User: The target is H/ACA RNA-protein complex protein Gar1, from Candidatus Bathyarchaeota archaeon, and the binder is a 76-residue minibinder.
Target sequence: MNRKGVVENLIGSRIAVVKLEGLVGIGSLVLNRARKPVGNVADIIGPVKEPYAVVVLKKDGRDVKKGDMLFFKPRKG
Starting binder sequence: PSLVEQFKRAFYEILDEAESPFEFLQRLYLAVKAFPDLTPEEYAQIGRELRRELAGTGKEGEASAFDVIVREVASQ

The predicted pose of the binder on its target:
């Protein structure tokens, strides 16, 4: 299961636009490569074959940059 | 035309014209900033109408992006 994606760009102060490599659900916890929580998936947009996650970043997750690989954990339930 | 109608026309133009998810979101962000006189009640009305109008179209995520972007603009 490839629950990861690359930050394509950022919008405003806390929105990361992430090109996904695998299936990801709304509300998923988002982690950086150091396994630190950086935000949550707020929305999924884009073509069915090329989905993107709209990630809202936490205050201490704002060091995320274009090109970073992010990792996703499903919500419980 | 009302501010709600003016914004919705801009939204649908962006939805039709954008060539990538990032372009869609960036133009939506700029469009929300271009309408600083929309009230909280008008934001809520737009959100409800977009979700209703785009339900079942496969663009539900794009309709929901309006709420995400409004919150981001308000946070600045």
């Amino acid at each position: 299961m490839n629950r990861k994606g690359v930050v394509e760009n950022l919008i405003g102060s806390r929105i990361a636009v992430v090109k996904l490599e695998g299936l990801v659900g709304i509300g998923s916890l988002v982690l950086n490569r150091a396994r630190k929580p950086v935000g949550n998936v707020a929305d999924i947009i884009g073509p069915v074959k090329e989905p993107y996650a709209v990630v809202v970043l936490k205050k201490d997750g704002r060091d995320v940059k274009k090109g970073d690989m992010l990792f996703f954990k499903p919500r419980k339930g | 035309p009302s501010l709600v109608e003016q914004f919705k026309r801009a939204f649908y133009e962006i939805l039709d014209e954008a060539e990538s998810p990032f372009e869609f979101l960036q133009r939506l962000y700029l469009a929300v900033k271009a309408f600083p006189d929309l009230t909280p009640e008008e934001y809520a009305q737009i959100g409800r109408e977009l979700r209703r109008e785009l339900a079942g179209t496969g663009k539900e995520g794009e309709a929901s992006a309006f709420d995400v972007i409004v919150r981001e603009v308000a946070s600045q």
Structures and effects alike are computed here: each effect reflects how a structure prediction model rates the interface, and no experiment has confirmed any of them. Trial 1 makes three substitutions at once: Asp16 to Glu, Phe22 to Thr and Tyr43 to Val. What does each residue do, and how does the design fare?

Reply: Only Phe22, on helix 2, meets the target, lying against its Asn9, Ile11 and Val17. Asp16 on helix 1 and Tyr43 on helix 3 have no lasting contact with it. The trio is more likely to bind, by the model, and becomes the best design so far. Thr22 hydrogen-bonds to the target's Glu8 and stays against Asn9. Elsewhere, the binder's Pro21 gains Gly46, Gln26 gains Ile11 and Gln76 gains a hydrogen bond to Ser13. A small polar side chain plausibly suits the polar Glu8 and Asn9, but the trial can't say which substitution deserves the credit.

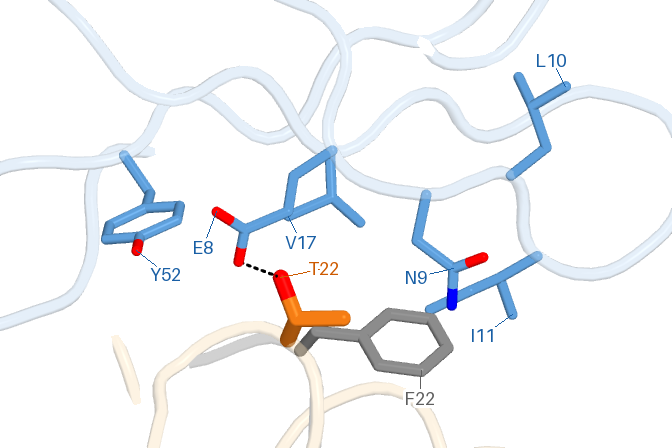
Phe22 to Thr, with the old side chain in gray, the new one in orange and target residues including Glu8, Asn9, Ile11 and Val17 in blue. Each close-up shows one of several predicted models, with close polar atoms joined by dashes; a bond that most other predictions lack is treated as absent in the text.

User: Trial 2 is a single substitution on helix 4, Ile69 to Val. What changes?

Reply: Ile69 has no lasting contact with the target. The predicted effect is neutral, so the best design so far stands. Val69 doesn't reach the target either, and the two side chains are both greasy and close in size, which probably explains why so little happens.

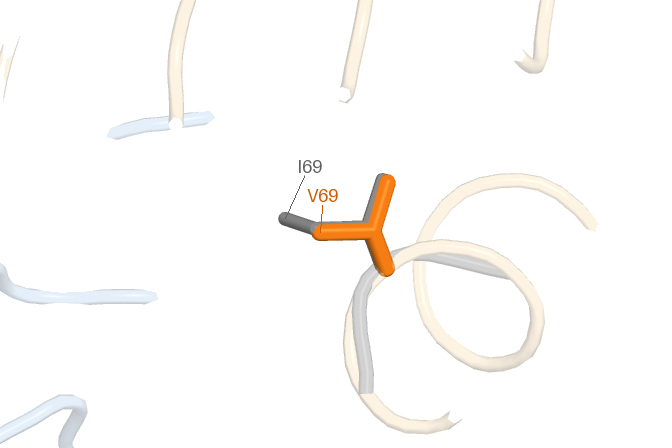
Ile69 to Val, with no target residue close enough to be drawn.

User: Trial 3 combines Leu25 to His, Glu72 to Asp and Ser75 to Thr. What is at stake?

Reply: A good deal. Leu25, on helix 2, sits among the target's Val17, Ile45 and Val54. Glu72, on helix 4, forms a salt bridge with Arg14, hydrogen-bonds to Ser13 and to the backbone of Ser13 and Arg14, and rests on Gly12 and Ile15. Ser75, also on helix 4, only grazes Ser13 and Arg14. The predicted effect is strongly negative, and the substitutions are dropped. The model no longer places the binder with confidence, so there are no new contacts to read. Putting a polar histidine among greasy residues is one plausible cause, though the three changes are not separated.

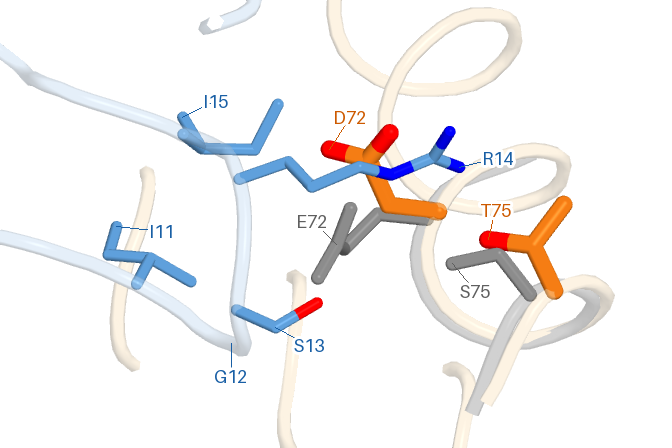
Glu72 to Asp and Ser75 to Thr, laid onto the earlier design's pose near the target's Ser13, Arg14 and Ile15.

User: Trial 4 changes Glu62 to Lys, alone. What does the glutamate do?

Reply: Glu62, on helix 4, lies against the target's Ile45, and its side chain hydrogen-bonds to the backbone of Gly46. With lysine there, the design is far less likely to bind, by the model, and the best design so far is kept. Lys62 has only a slight contact with Ile45 and no hydrogen bond to Gly46. Pro21 also loses Gly46, and Gln76 loses its bond to Ser13. The missing hydrogen bond at position 62 is the likeliest reason.

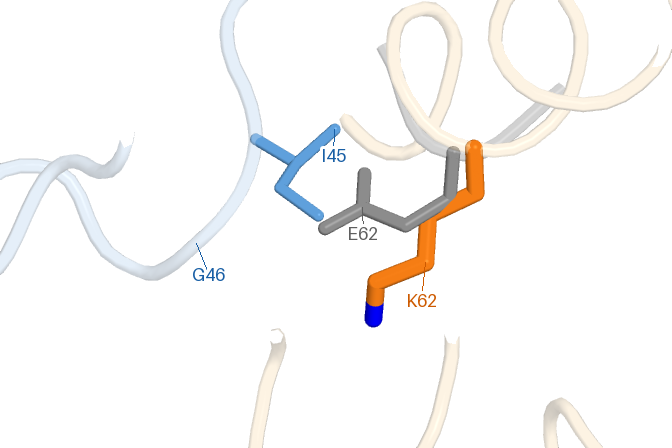
Glu62 to Lys, beside the target's Ile45 and Gly46.

User: Trial 5 makes Thr22 to Lys, Gly61 to Arg and Val68 to His. Where do these sit?

Reply: Thr22 is the helix 2 residue that bonds to the target's Glu8 and touches Asn9. Gly61 and Val68 are on helix 4: the glycine skims Asp43, Ile44 and Ile45, while the valine rests on Ala42. By the model, this triple is much less likely to bind, and it is not carried forward. The binder loses its confident placement. All three new side chains are bulkier than the old ones, so crowding is a possible reason, but no single one can be blamed.

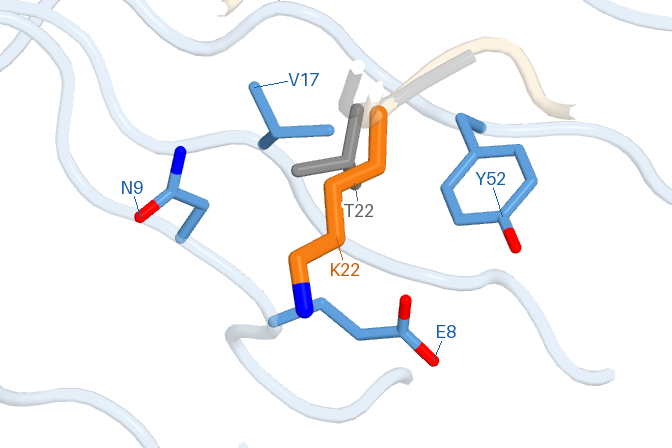
Thr22 to Lys, near the target's Glu8, Asn9, Val17 and Tyr52.

User: Trial 6 replaces Pro21 with Trp. What does the proline touch?

Reply: Pro21, on helix 2, fits against the target's Ile45, Gly46 and Tyr52. The predicted effect of the substitution is negative, and large; proline stays. The model finds no placement it trusts for the tryptophan version. Since this is the only change, the much larger side chain is the natural suspect: it probably doesn't fit where the compact proline did.

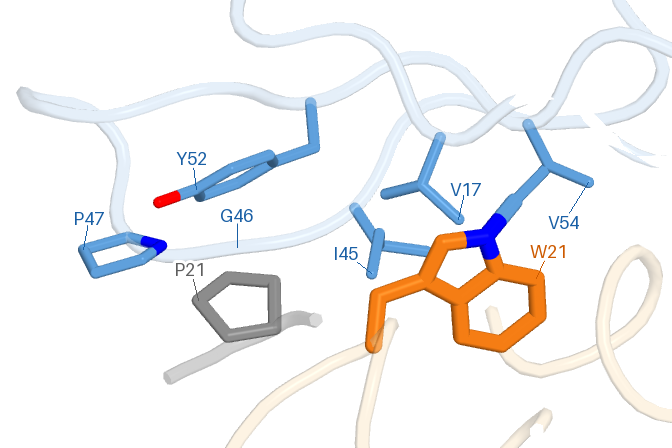
Pro21 to Trp, near the target's Ile45, Gly46 and Tyr52.

User: Trial 7 goes to the end of the chain, with Pro1 to Met. Does the target notice?

Reply: Pro1 lies in a loop, without lasting contact with the target. The design is as likely to bind as before, by the model, so the best design so far is unchanged. Met1 makes no lasting contact either, which fits the lack of effect.

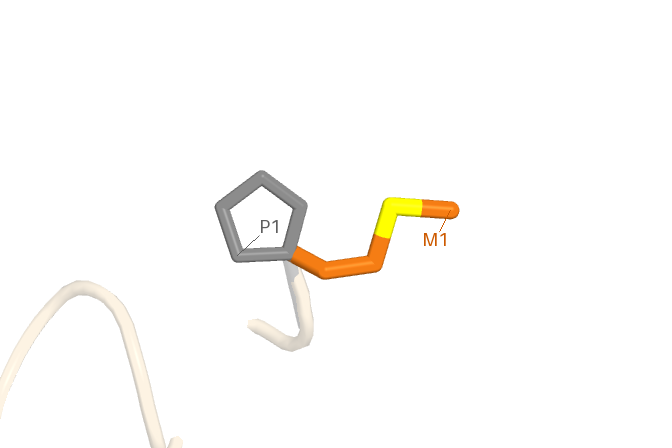
Pro1 to Met, with no target residue close enough to be drawn.

User: Trial 8 alters three helix 2 residues: Pro21 to Leu, Leu25 to Ala and Tyr29 to Gln. What do they hold?

Reply: Pro21 meets the target's Ile45, Gly46 and Tyr52; Leu25 meets Val17, Ile45 and Val54; Tyr29 covers Ile11 and Gly12. Changing all three makes the design much less likely to bind, by the model, and none is kept. Confidence in the binder's position disappears. Alanine offers less greasy surface than leucine, and glutamine lacks tyrosine's ring, so lost contact is a reasonable guess, with the shares unknown.

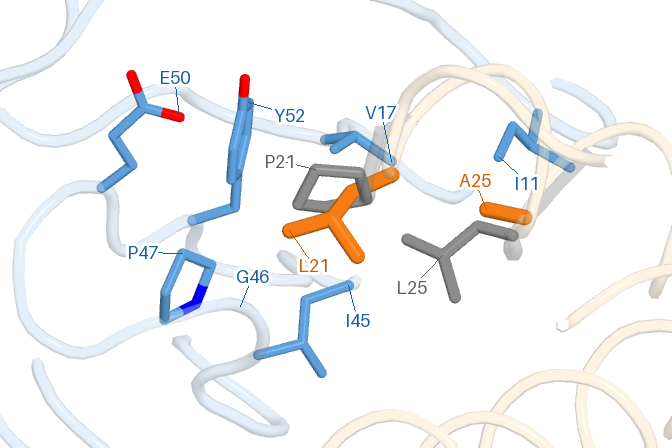
Pro21 to Leu and Leu25 to Ala, near the target's Val17, Ile45, Gly46 and Tyr52.

User: Trial 9 brings together Phe24 to Pro, Tyr29 to Asn and Glu72 to Arg. What does each old residue contribute?

Reply: Phe24, on helix 2, makes only a slight contact with the target's Ile45. Tyr29 covers Ile11 and Gly12, and Glu72 holds Arg14 through its salt bridge, along with its bonds around Ser13. The predicted effect is negative by a wide margin, and the best design so far remains. Again the model gives no trustworthy placement. Arginine at position 72 would bring positive charge towards the target's own Arg14, a likely problem, but the other two changes may matter as well.

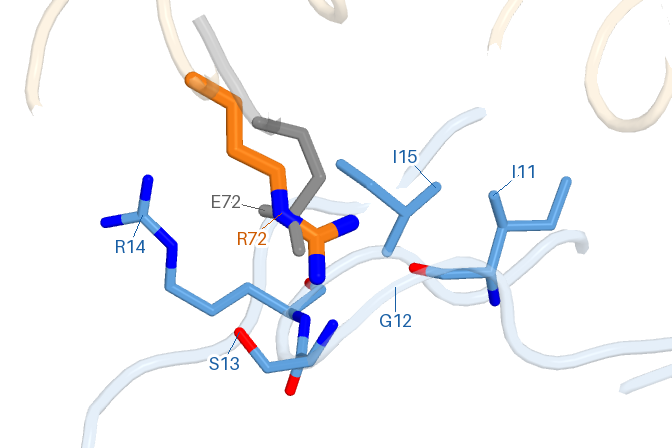
Glu72 to Arg, laid onto the earlier design's pose near the target's Ser13, Arg14 and Ile15.

User: Trial 10 pairs two substitutions away from the target, Leu30 to Glu and Arg48 to Glu, with Glu72 to Asp. What happens at position 72?

Reply: Leu30 on helix 2 and Arg48 on helix 3 have no lasting contact with the target, so Glu72, with its salt bridge to Arg14, is the one at the interface. The predicted effect is close to nil, and the best design so far isn't replaced. Asp72 keeps the salt bridge, the hydrogen bonds and Ile15, but gives up Gly12. Gln26 loses Ile11, and Gln76 loses its bond to Ser13. Aspartate has the same charge as glutamate, which probably lets it stand in. The shorter acid therefore need not be what sank trial 3.

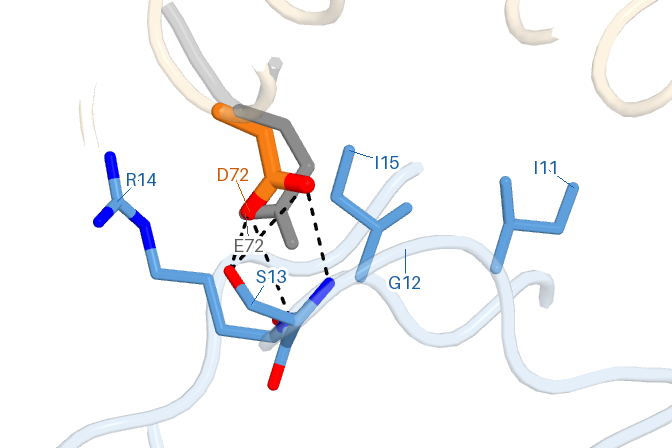
Glu72 to Asp, near the target's Gly12, Ser13, Arg14 and Ile15.

User: Trial 11 is Ser75 to Ala. What does the serine do?

Reply: Ser75, near the end of helix 4, just brushes the target's Ser13 and Arg14. By the model, the alanine version is neither more nor less likely to bind, and serine stays. Ala75 still brushes Arg14. With so little contact to begin with, there is probably little to lose.

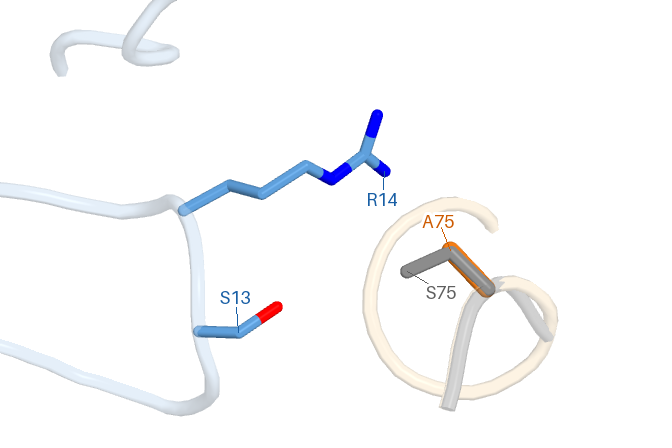
Ser75 to Ala, beside the target's Ser13 and Arg14.

User: Trial 12 makes Thr22 to Val, Ala65 to Gly and Glu72 to Gln. Which contacts are in play?

Reply: Thr22 bonds to the target's Glu8 and touches Asn9. Ala65, on helix 4, hydrogen-bonds to Asp43 through its backbone, and Glu72 has its salt bridge and hydrogen bonds. The design is less likely to bind, by the model, a plain loss rather than a large one, and the substitutions are set aside. Val22 touches Glu8, Asn9 and Val17 without a hydrogen bond. Gly65 keeps the backbone bond. Gln72 retains only Ile15, and Pro21 loses Gly46. Glutamine has no charge to pair with Arg14, a likely part of the loss, though not a proven one.

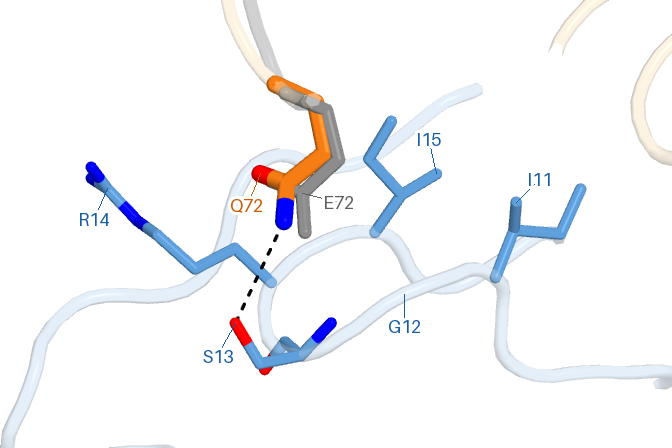
Glu72 to Gln, near the target's Ser13, Arg14 and Ile15.

User: Trial 13 tests position 72 alone, with Glu72 to Lys. How does that go?

Reply: The glutamate's salt bridge with the target's Arg14 and its bonds around Ser13 are what is being replaced. The predicted effect is heavily negative, so glutamate is kept. Lys72 touches Ile15 and Val56, but its positive charge sits close to that of Arg14, and Pro21 loses Gly46. Repulsion in place of attraction is the probable reason, and here no other substitution confuses the picture.

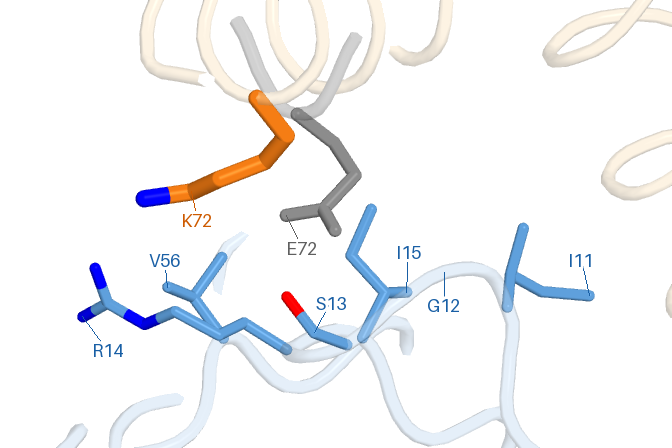
Glu72 to Lys, near the target's Arg14, Ile15 and Val56.

User: Trial 14 swaps Leu25 for Tyr. Can a ring serve there?

Reply: Leu25 sits among the target's Val17, Ile45 and Val54. With tyrosine, the design is far less likely to bind, by the model, and leucine stays. Tyr25 does touch Ile15, Ile45 and Val54, and it gains a hydrogen bond to Asp43. But Val17 is lost, Pro21 loses Gly46, and Glu72 loses Gly12 and its bond to the Ser13 backbone. The larger side chain probably disturbs its surroundings more than the new bond repays.

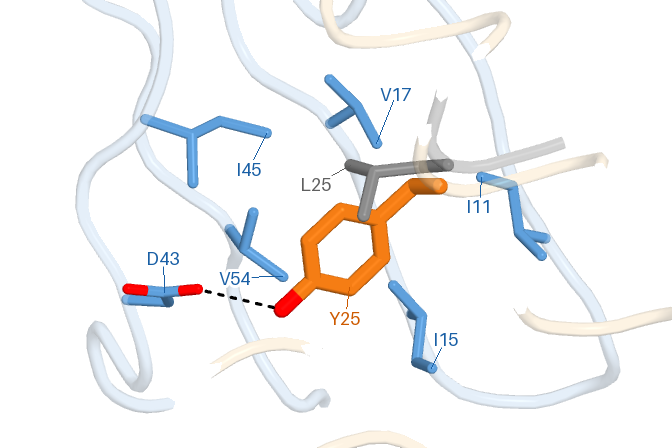
Leu25 to Tyr, near the target's Val17, Asp43, Ile45 and Val54.

User: Trial 15 changes three helix 4 residues: Gly61 to Trp, Arg71 to Leu and Ser75 to Asp. What do they touch?

Reply: All three make only light contact: Gly61 with the target's Asp43, Ile44 and Ile45, Arg71 with Arg14, and Ser75 with Ser13 and Arg14. Even so, the predicted effect is strongly negative, and none is carried forward. The model can't settle on a placement. Tryptophan is vastly larger than glycine and may not fit so close to the target, but the trial doesn't isolate it.

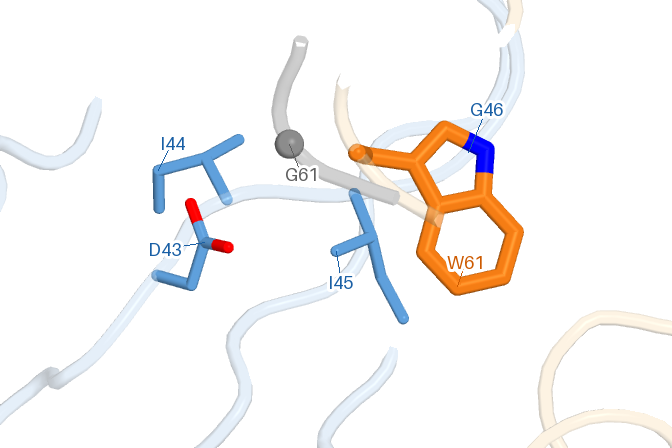
Gly61 to Trp, near the target's Asp43, Ile44, Ile45 and Gly46.

User: Trial 16 makes Phe24 to Ile, Gln26 to Arg and Glu62 to Lys. What is known about these positions?

Reply: Phe24 lightly meets the target's Ile45, Gln26 lies against Ile11, and Glu62 touches Ile45 and bonds to the Gly46 backbone. This version is much less likely to bind, by the model, and is dropped, with no dependable placement to examine. Glu62 to Lys is costly by itself in trial 4, so it may account for much of this loss. The effects of the other two stay unresolved.

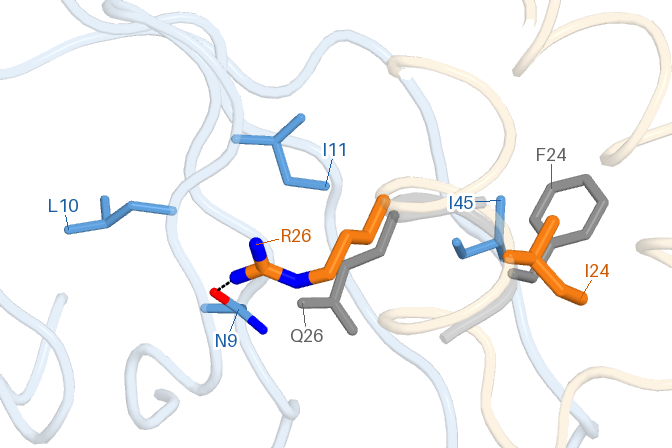
Phe24 to Ile and Gln26 to Arg, near the target's Asn9, Ile11 and Ile45.

User: Trial 17 is Gln26 to Glu, alone. What does it do?

Reply: Gln26, on helix 2, rests on the target's Ile11. The predicted effect of glutamate is positive, and this version becomes the best design so far. Glu26 keeps Ile11 and adds a hydrogen bond to Asn9. That extra polar contact is the likely reason, and no other substitution shares the credit.

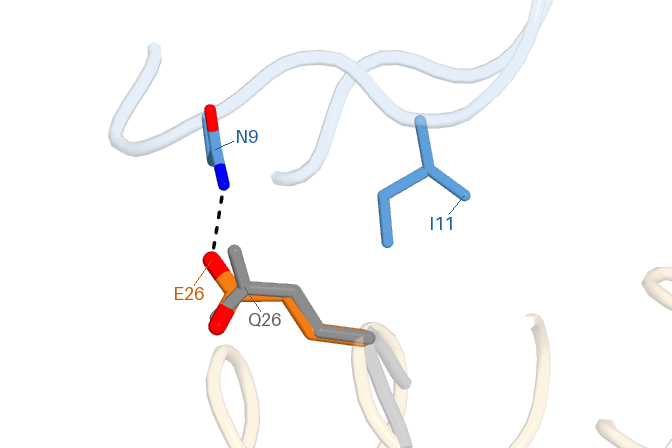
Gln26 to Glu, beside the target's Asn9 and Ile11.

User: Trial 18 combines Glu62 to Val, Ser64 to Tyr and Gln76 to Tyr. What do the old residues do?

Reply: Glu62 touches the target's Ile45 and bonds to the Gly46 backbone. Ser64, on helix 4, grazes Asp43, and Gln76, in the end loop, grazes Gly12 and Ser13. The predicted effect is negative and large, so the design from trial 17 stands. Val62 has little contact with Ile45, the new tyrosines touch the target no more firmly than the old residues did, and Pro21 loses Gly46. Valine's side chain can't hydrogen-bond to Gly46, which probably hurts, though the tyrosines could contribute.

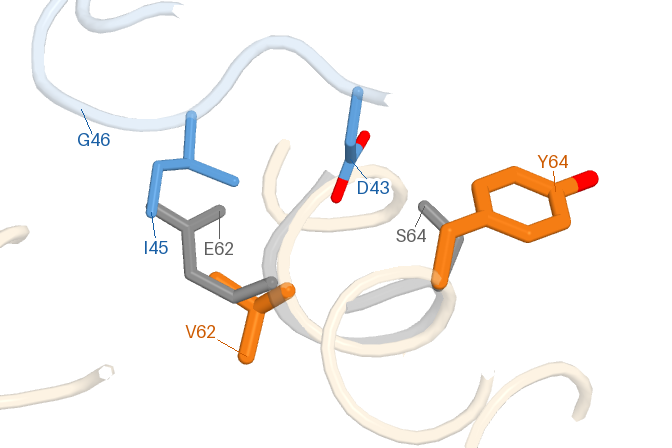
Glu62 to Val and Ser64 to Tyr, near the target's Asp43, Ile45 and Gly46.

User: Which design is the best overall?

Reply: The one from trial 17, which is more likely to bind than the starting design, by the model. It carries Asp16 to Glu, Phe22 to Thr, Gln26 to Glu and Tyr43 to Val.
Best design sequence: PSLVEQFKRAFYEILEEAESPTEFLERLYLAVKAFPDLTPEEVAQIGRELRRELAGTGKEGEASAFDVIVREVASQ

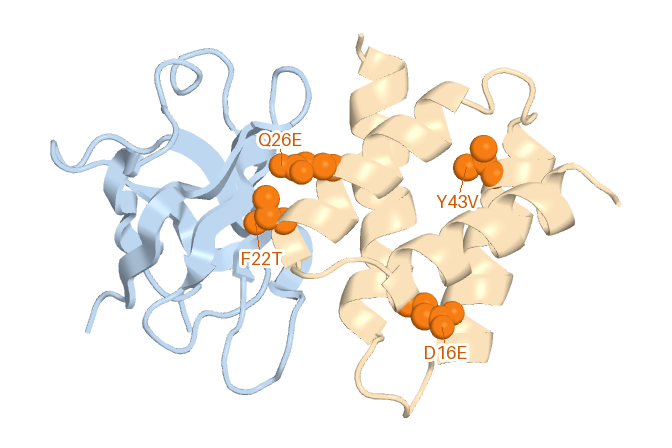
The whole complex, with the target in pale blue, the binder in pale orange and the four substituted side chains as orange spheres.

User: So what does this target want from a binder?

Reply: The predictions favor two helices with different jobs. On helix 2, they favor a greasy leucine at position 25 for the target's Ile11, Val17, Ile45 and Val54; tyrosine fails there alone, and histidine and alanine fail in company. They favor compact proline at 21, against Ile45, Gly46 and Tyr52, and disfavor tryptophan. Glutamate at 26 suits Asn9 and Ile11. Threonine at 22 suits Glu8 and Asn9, though its benefit is never isolated. Tyr29 covers Ile11 and Gly12, but its replacements are tried only alongside others.

On helix 4, the predictions favor glutamate at 62, bonded to the Gly46 backbone, and an acid at 72, paired with Arg14. Lysine alone is very costly at either position. Aspartate at 72 appears tolerable, while uncharged glutamine occurs only in a weaker combination. Ala65 bonds to Asp43 through its backbone, and Val68 rests on Ala42; neither is tested alone. Bulk at Gly61 looks risky, but that too is unproven. Positions 1, 69 and 75 tolerate the single substitutions tried, so the predictions favor spending effort on the contacts above instead.